Engineer: The target is uS8c, a protein of the chloroplast's small ribosomal subunit, from Gnetum parvifolium. The site spans strands, loops and a bit of helix, and the binder is a nanobody.

Target sequence: MDTITNLITSIKNAYMVKKQTVRVNATRINENFGRILLQEGFIRNIREHKDGQKFFLIFTLKYRKRGEKIITLKRISRPGWRIYSDFPKIPKVLGGMGIVILFTSQGIMTDREARKKKIGGELLCFVW

Starting nanobody: EVQLVESGGGLVQAGGSLRLSCVASGITISDDILAWYRQPPGNERDWVATIVDGTTFYADSVKGRFTVSRDNAKNTLYLQMNSLEPEDTATYYCWDLDYNIWGQGTLVTVSS

Predicted structure:
Amino acid sequence: MDTITNLITSIKNAYMVKKQTVRVNATRINENFGRILLQEGFIRNIREHKDGQKFFLIFTLKYRKRGEKIITLKRISRPGWRIYSDFPKIPKVLGGMGIVILFTSQGIMTDREARKKKIGGELLCFVW
Amino acid sequence: EVQLVESGGGLVQAGGSLRLSCVASGITISDDILAWYRQPPGNERDWVATIVDGTTFYADSVKGRFTVSRDNAKNTLYLQMNSLEPEDTATYYCWDLDYNIWGQGTLVTVSS
């Protein structure tokens, strides 16, 4: 699904031009992805915004003191090449300092959460 | 058919050096997240080092002694291991996170 690619691209582009916020569609995928980023400390805040009949999410971006981005995102699974893993084969990345975000039967979650719940899924994105 | 093949392992005395290679075929690794893991005898596989977008990361136990690098022209990942200790004895595996594939491993034995 191109929804994750659009989300990652929107975040990357917002950081590139040093925006304070990024606006994305209020989908369950985007909300759950953003909630993981918030919980892991990669963004500062999430708020809902209604514009006409449509709902949007506003992510407040986080920067280092020198204005450098605090987050790097790399997509793993692509529409033409989906990458999957069973839970026991999801190794800790960077000794646990980075995260892998997965799409599972129980929703979008981190590699740590997937390991705890003993479920596998599609590897969406590496964040560090 | 996609595979990673490690080589360069062997027997070395403590304080010695080895360079491990991981040659990829069937994929191009030039922009991939690549890592080395090791499995000591009778133990679980442990993270050693990662390279992503030219940035390298190391486990505390190997910092300053090991160096991970990539040669895109040769489609090869390297691990330079210096100041080897008996605790470094393990089977070393390369891993490509982008495709979630592992090599077969290469054994490194460090004698005292």

Analyst: Every structure and binding effect here is computed, not measured. Numbering is sequential along each chain, not an antibody scheme.

Engineer: Each candidate makes substitutions in the template, the best nanobody so far. Is predicted binding stronger or weaker with Tyr99 to Phe plus Asn100 to His?

Analyst: Stronger, so this becomes the template. In CDR3, Phe99 keeps tyrosine's contact with target Trp81. His100 still touches target Leu123, but trades a hydrogen bond to the target's Tyr84 backbone for bonds to Ser85 and the Lys89 backbone. Binder Ile33 also gains target Trp128. The new bonds may explain the gain, though neither substitution is isolated.

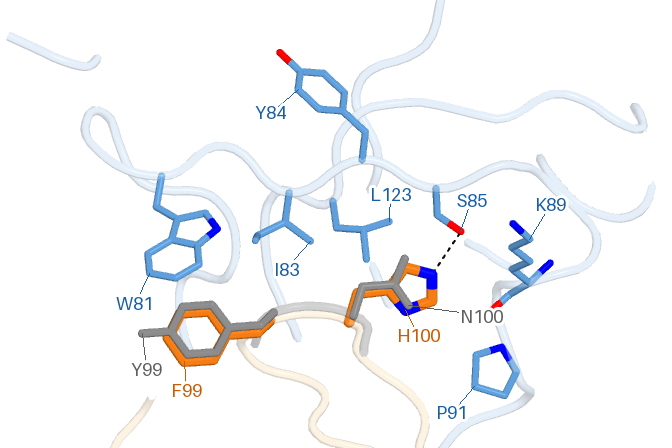
Tyr99 to Phe and Asn100 to His near target Trp81, Ser85 and Lys89, with old side chains gray, new ones orange and target residues blue. Dashes in these pictures mark polar contacts in a single prediction; the discussion ignores those that don't recur across predictions.

Engineer: Does predicted binding rise after Ile33 to Asp?

Analyst: No, it falls sharply. Ile33 in CDR1 rests against target Lys74, Phe126 and Trp128, and with aspartate the binder has no reliable placement. Burying a charge beside two aromatic rings probably costs more than the lysine could repay.

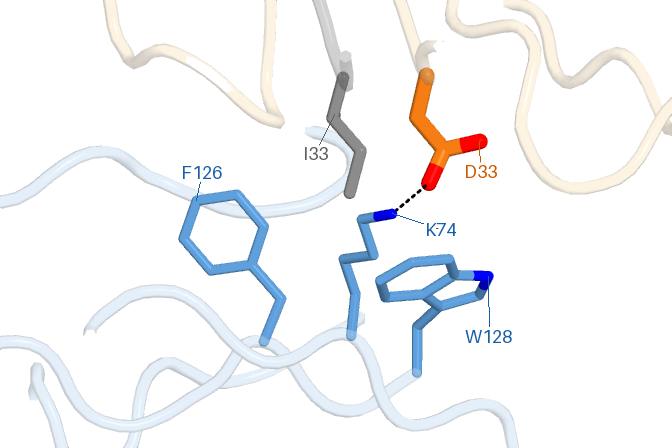
Ile33 to Asp beside target Lys74, Phe126 and Trp128.

Engineer: Would His100 to Leu bind any differently from the template?

Analyst: Yes, more weakly, as modelled. Leucine contacts target Ile83, Ser85, Ile90 and Leu123, but histidine's hydrogen bonds vanish. So do the salt bridge from binder Asp98 to target Lys74 and some packing elsewhere. Hydrophobic contact alone seems a poor replacement.

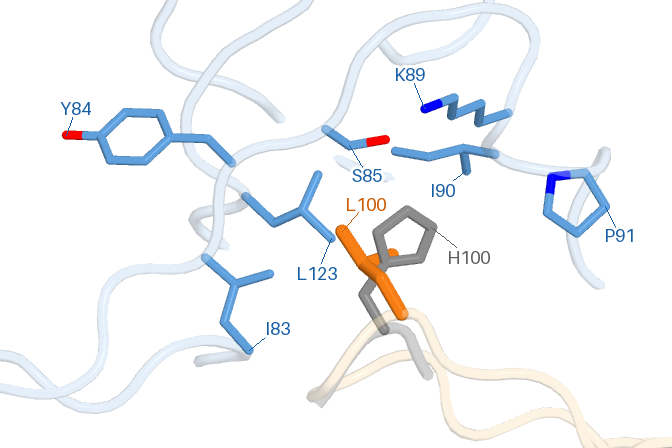
His100 to Leu among target Ile83, Ser85, Ile90 and Leu123.

Engineer: Assume Thr50 to Val. Is binding predicted to drop?

Analyst: Yes, steeply. Thr50 in CDR2 touches target Leu94, and the valine candidate has no dependable pose. Valine swaps a hydroxyl for a methyl at nearly the same size, so the hydroxyl may matter, but the contacts don't show why.

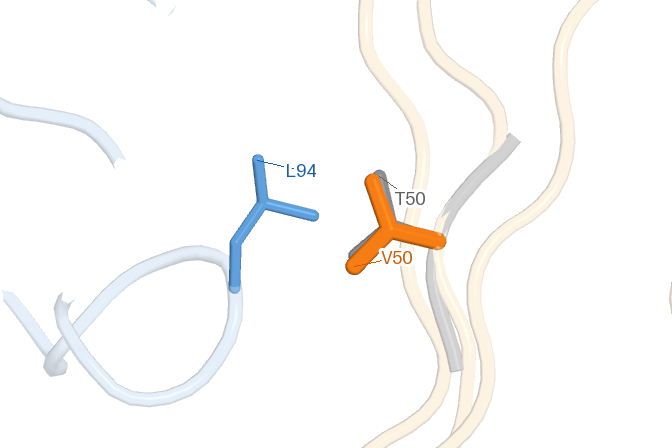
Thr50 to Val next to target Leu94.

Engineer: Can Trp95 to Thr with Phe99 to Lys be regarded as beneficial?

Analyst: No, it is predicted to be very detrimental. In the template's CDR3, Trp95 covers target Pro91 and Val93 while Phe99 meets target Trp81. Without both rings no credible complex emerges, plausibly through lost nonpolar surface, though either substitution could be responsible.

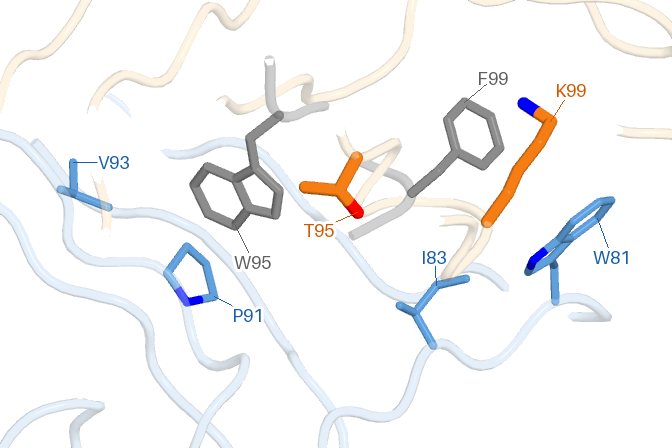
Trp95 to Thr and Phe99 to Lys near target Trp81, Pro91 and Val93.

Engineer: Pick the word for Asp31 to Thr with Leu97 to Asn: stronger or weaker?

Analyst: Far weaker in the prediction, with the pose uncertain. Binder Asp31 bonds to target Lys74 through its backbone, which threonine could also do. Binder Leu97 lies against target Ile76, Val93 and Phe126, so a polar amide in that greasy patch is the likelier culprit.

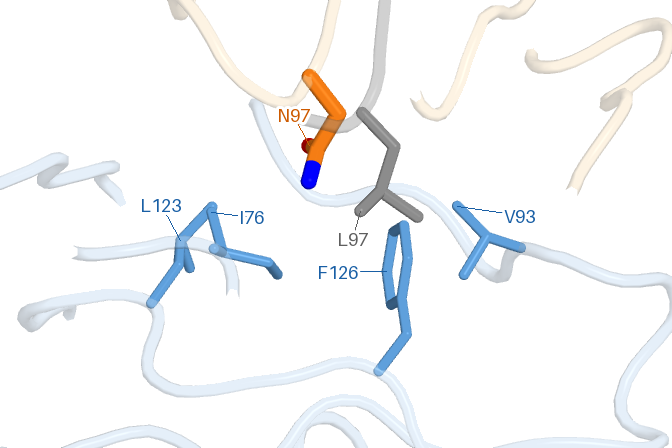
Leu97 to Asn among target Ile76, Val93 and Phe126.

Engineer: Does modelled binding rise after Thr50 to Leu?

Analyst: No, it falls, though less than with valine. Leucine keeps threonine's contact with target Leu94. Both replacements lack the hydroxyl, which again suggests a role for it beyond that contact.

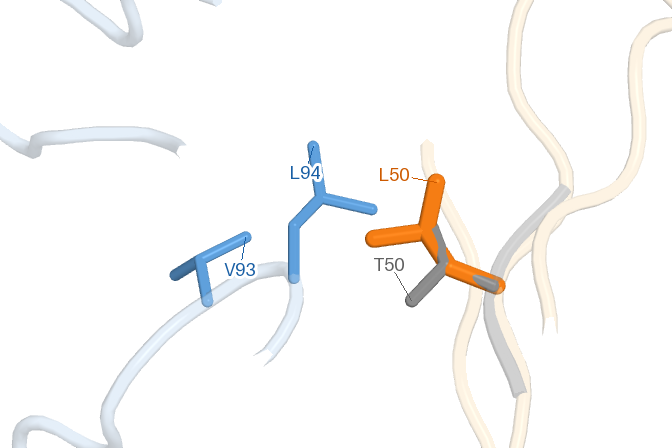
Thr50 to Leu beside target Val93 and Leu94.

Engineer: Would Val52 to Ile with His100 to Glu change binding?

Analyst: Yes, it is expected to be much weaker. Val52 in CDR2 touches target Trp128, and binder His100 bonds to target Ser85 and Lys89, but this candidate cannot be placed reliably. A carboxylate near target Leu123 may be unfavorable; isoleucine's share is unknown.

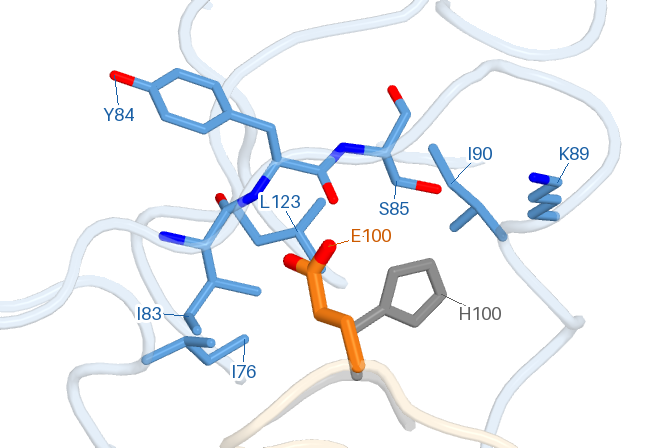
His100 to Glu, laid onto the template's pose, near target Ser85, Lys89 and Leu123.

Engineer: Suppose we take Asp32 to Glu. Is binding predicted to drop?

Analyst: Yes, greatly, and no trustworthy pose remains. Asp32 in CDR1 only grazes target Lys74, and glutamate keeps the charge, so the contacts don't explain this. The shorter side chain might support the loop's shape.

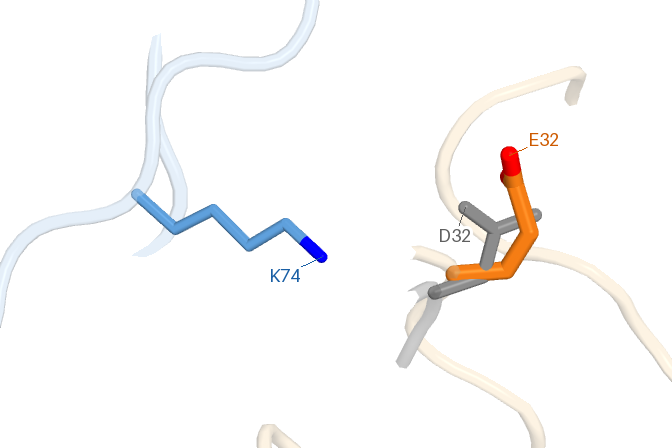
Asp32 to Glu near target Lys74.

Engineer: Does Phe99 to Met count as beneficial?

Analyst: No, it is computed to be highly detrimental. Phe99 leans on target Trp81, whereas methionine leaves the binder's position unresolved. Both are hydrophobic, so a flat, rigid ring appears to be what suits the tryptophan.

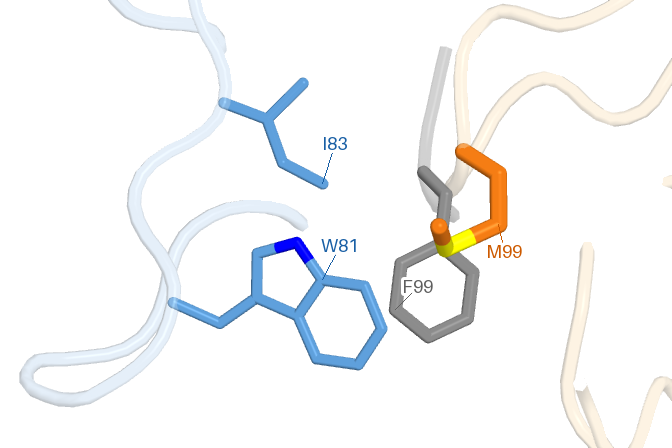
Phe99 to Met beside target Trp81 and Ile83.

Engineer: Stronger or weaker for Phe99 to His with His100 to Asn?

Analyst: Weaker, by prediction. His99 still meets target Trp81, consistent with a preference for rings. Asn100 touches target Ile83 and bonds to the Tyr84 backbone instead of Ser85 and Lys89. The binder also loses Asp98's salt bridge and Ile33's contact with target Trp128. The substitutions' effects can't be separated.

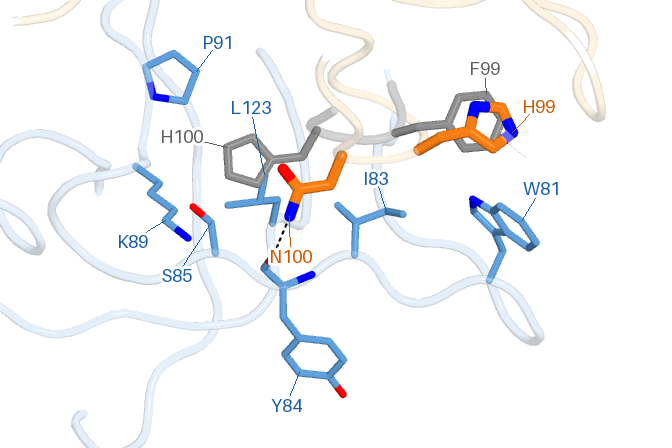
Phe99 to His and His100 to Asn near target Trp81, Ile83 and Tyr84.

Engineer: Does computed binding rise after Thr55 to Gln?

Analyst: Yes, it rises, and this becomes the template. Thr55 in CDR2 has no consistent target contact, while the longer glutamine just brushes target Trp128. Meanwhile binder Ile33 loses that tryptophan, and His100 loses its bond to target Lys89. These contacts don't readily account for the gain.

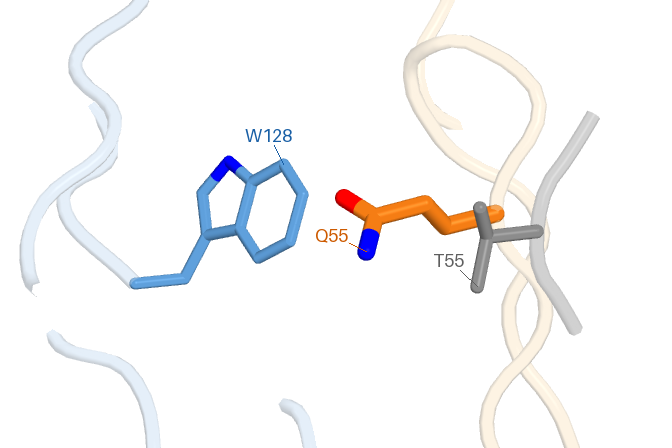
Thr55 to Gln near target Trp128.

Engineer: Would His100 to Tyr bind differently from this template?

Analyst: Yes, far more weakly in the model. Histidine bonds to target Ser85 and touches Ile90 and Leu123. Tyrosine retains Ser85 and Leu123, exchanges Ile90 for Ile83, and adds a bond to the target's Lys89 backbone. Nothing there explains such a loss, although the larger ring may strain the fit.

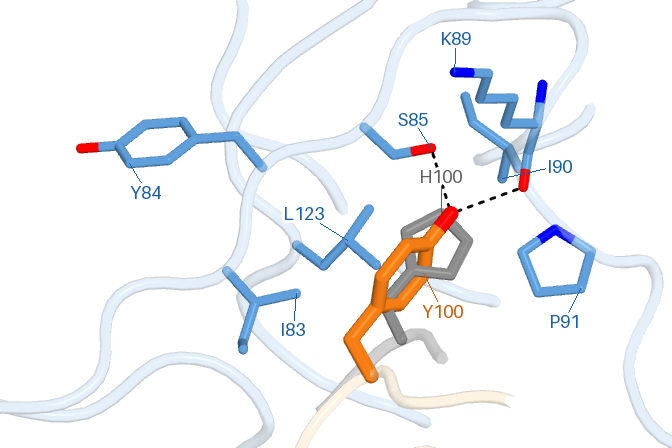
His100 to Tyr among target Ile83, Ser85, Lys89 and Leu123.

Engineer: Assume Asp32 to Gln with Phe99 to Asp. Is binding predicted to drop?

Analyst: Yes, severely, with no convincing arrangement of the complex. The ring against target Trp81 becomes a small charged group, and the aspartate skimming target Lys74 becomes longer and neutral. Both binder positions are sensitive to single substitutions, so both may contribute.

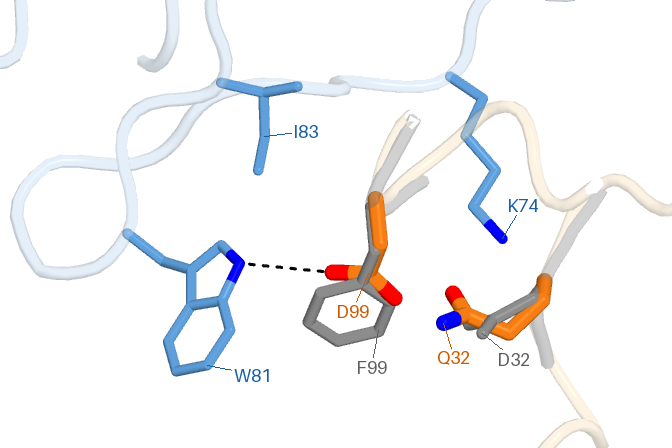
Asp32 to Gln and Phe99 to Asp near target Lys74 and Trp81.

Engineer: Can Val52 to His be considered beneficial?

Analyst: No, it is predicted to be strongly detrimental. Histidine touches target Trp128 as valine does, so the contact survives. Its polar ring may suit that surface less well than an aliphatic side chain.

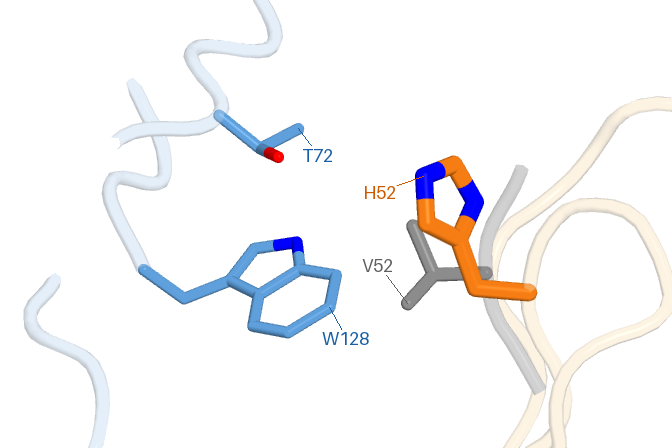
Val52 to His beside target Thr72 and Trp128.

Engineer: Which fits Phe57 to Asn with His100 to Leu: stronger or weaker?

Analyst: Much weaker, as computed, and without a settled pose. CDR2 loses its ring against target Leu94, and CDR3 loses the histidine bonded to target Ser85. Leu100 alone does less harm on an earlier template, hinting that Phe57 matters too.

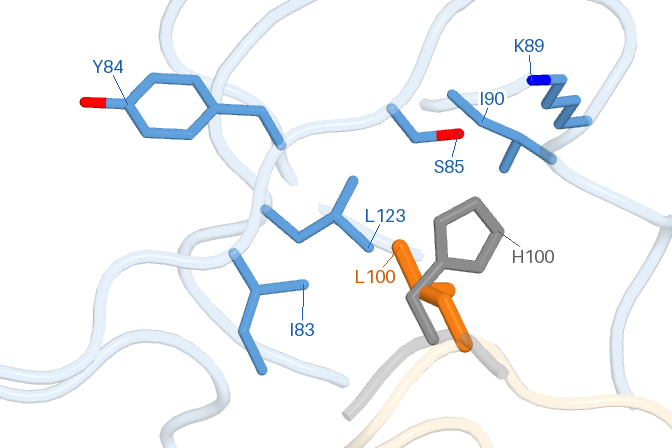
His100 to Leu near target Ser85, Ile90 and Leu123.

Engineer: Does predicted binding rise after Val52 to Leu?

Analyst: Yes, it rises, and the substitution is kept. Valine touches only target Trp128, whereas leucine also reaches Phe126, probably filling out that aromatic patch. Elsewhere, binder Leu97 picks up target Val93, His100 meets target Ile83, and Trp102 bonds to the target's Lys89 backbone.

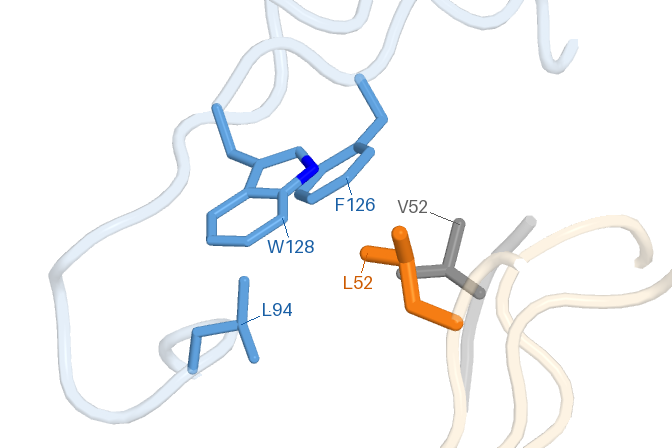
Val52 to Leu among target Leu94, Phe126 and Trp128.

Engineer: Which design is best overall?

Analyst: That one, carrying Val52 to Leu, Thr55 to Gln, Tyr99 to Phe and Asn100 to His. Its predicted binding is far better than the starting nanobody's, with a confidently modelled interface.

Final sequence: EVQLVESGGGLVQAGGSLRLSCVASGITISDDILAWYRQPPGNERDWVATILDGQTFYADSVKGRFTVSRDNAKNTLYLQMNSLEPEDTATYYCWDLDFHIWGQGTLVTVSS

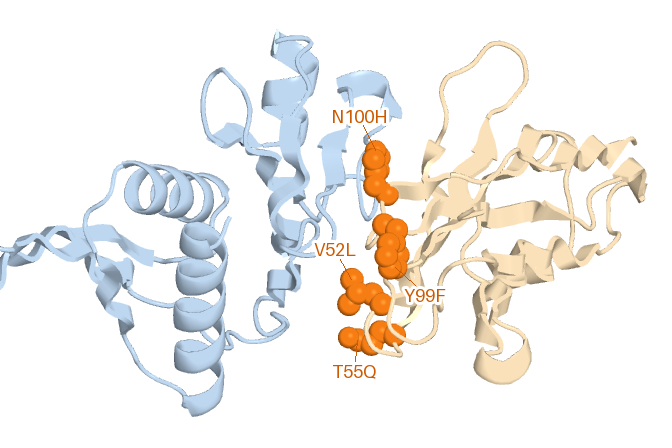
The final complex, with the target pale blue, the binder pale orange and side chains that differ from the start as orange spheres.

Engineer: What does this target want from a binder?

Analyst: The predictions favor nonpolar coverage with a few polar anchors. Aliphatic Ile33, Leu52 and Leu97 on the binder gather around target Phe126, with Leu52 also meeting target Trp128. The binder's aromatic Tyr37, Trp47, Phe57, Trp95 and Trp102 line the target loop from Pro91 to Gly95, and a ring at binder position 99 suits target Trp81. For polar anchors, binder His100 bonds to target Ser85, and binder Asp98 pairs with target Lys74.

They also favor the binder's Asp32, Thr50 and Gln55, for less evident reasons. They argue against charged or polar replacements on the nonpolar patches, losing the ring at 99, and leucine or tyrosine at 100. Even conservative substitutions at 32 and 50 carry a large predicted cost.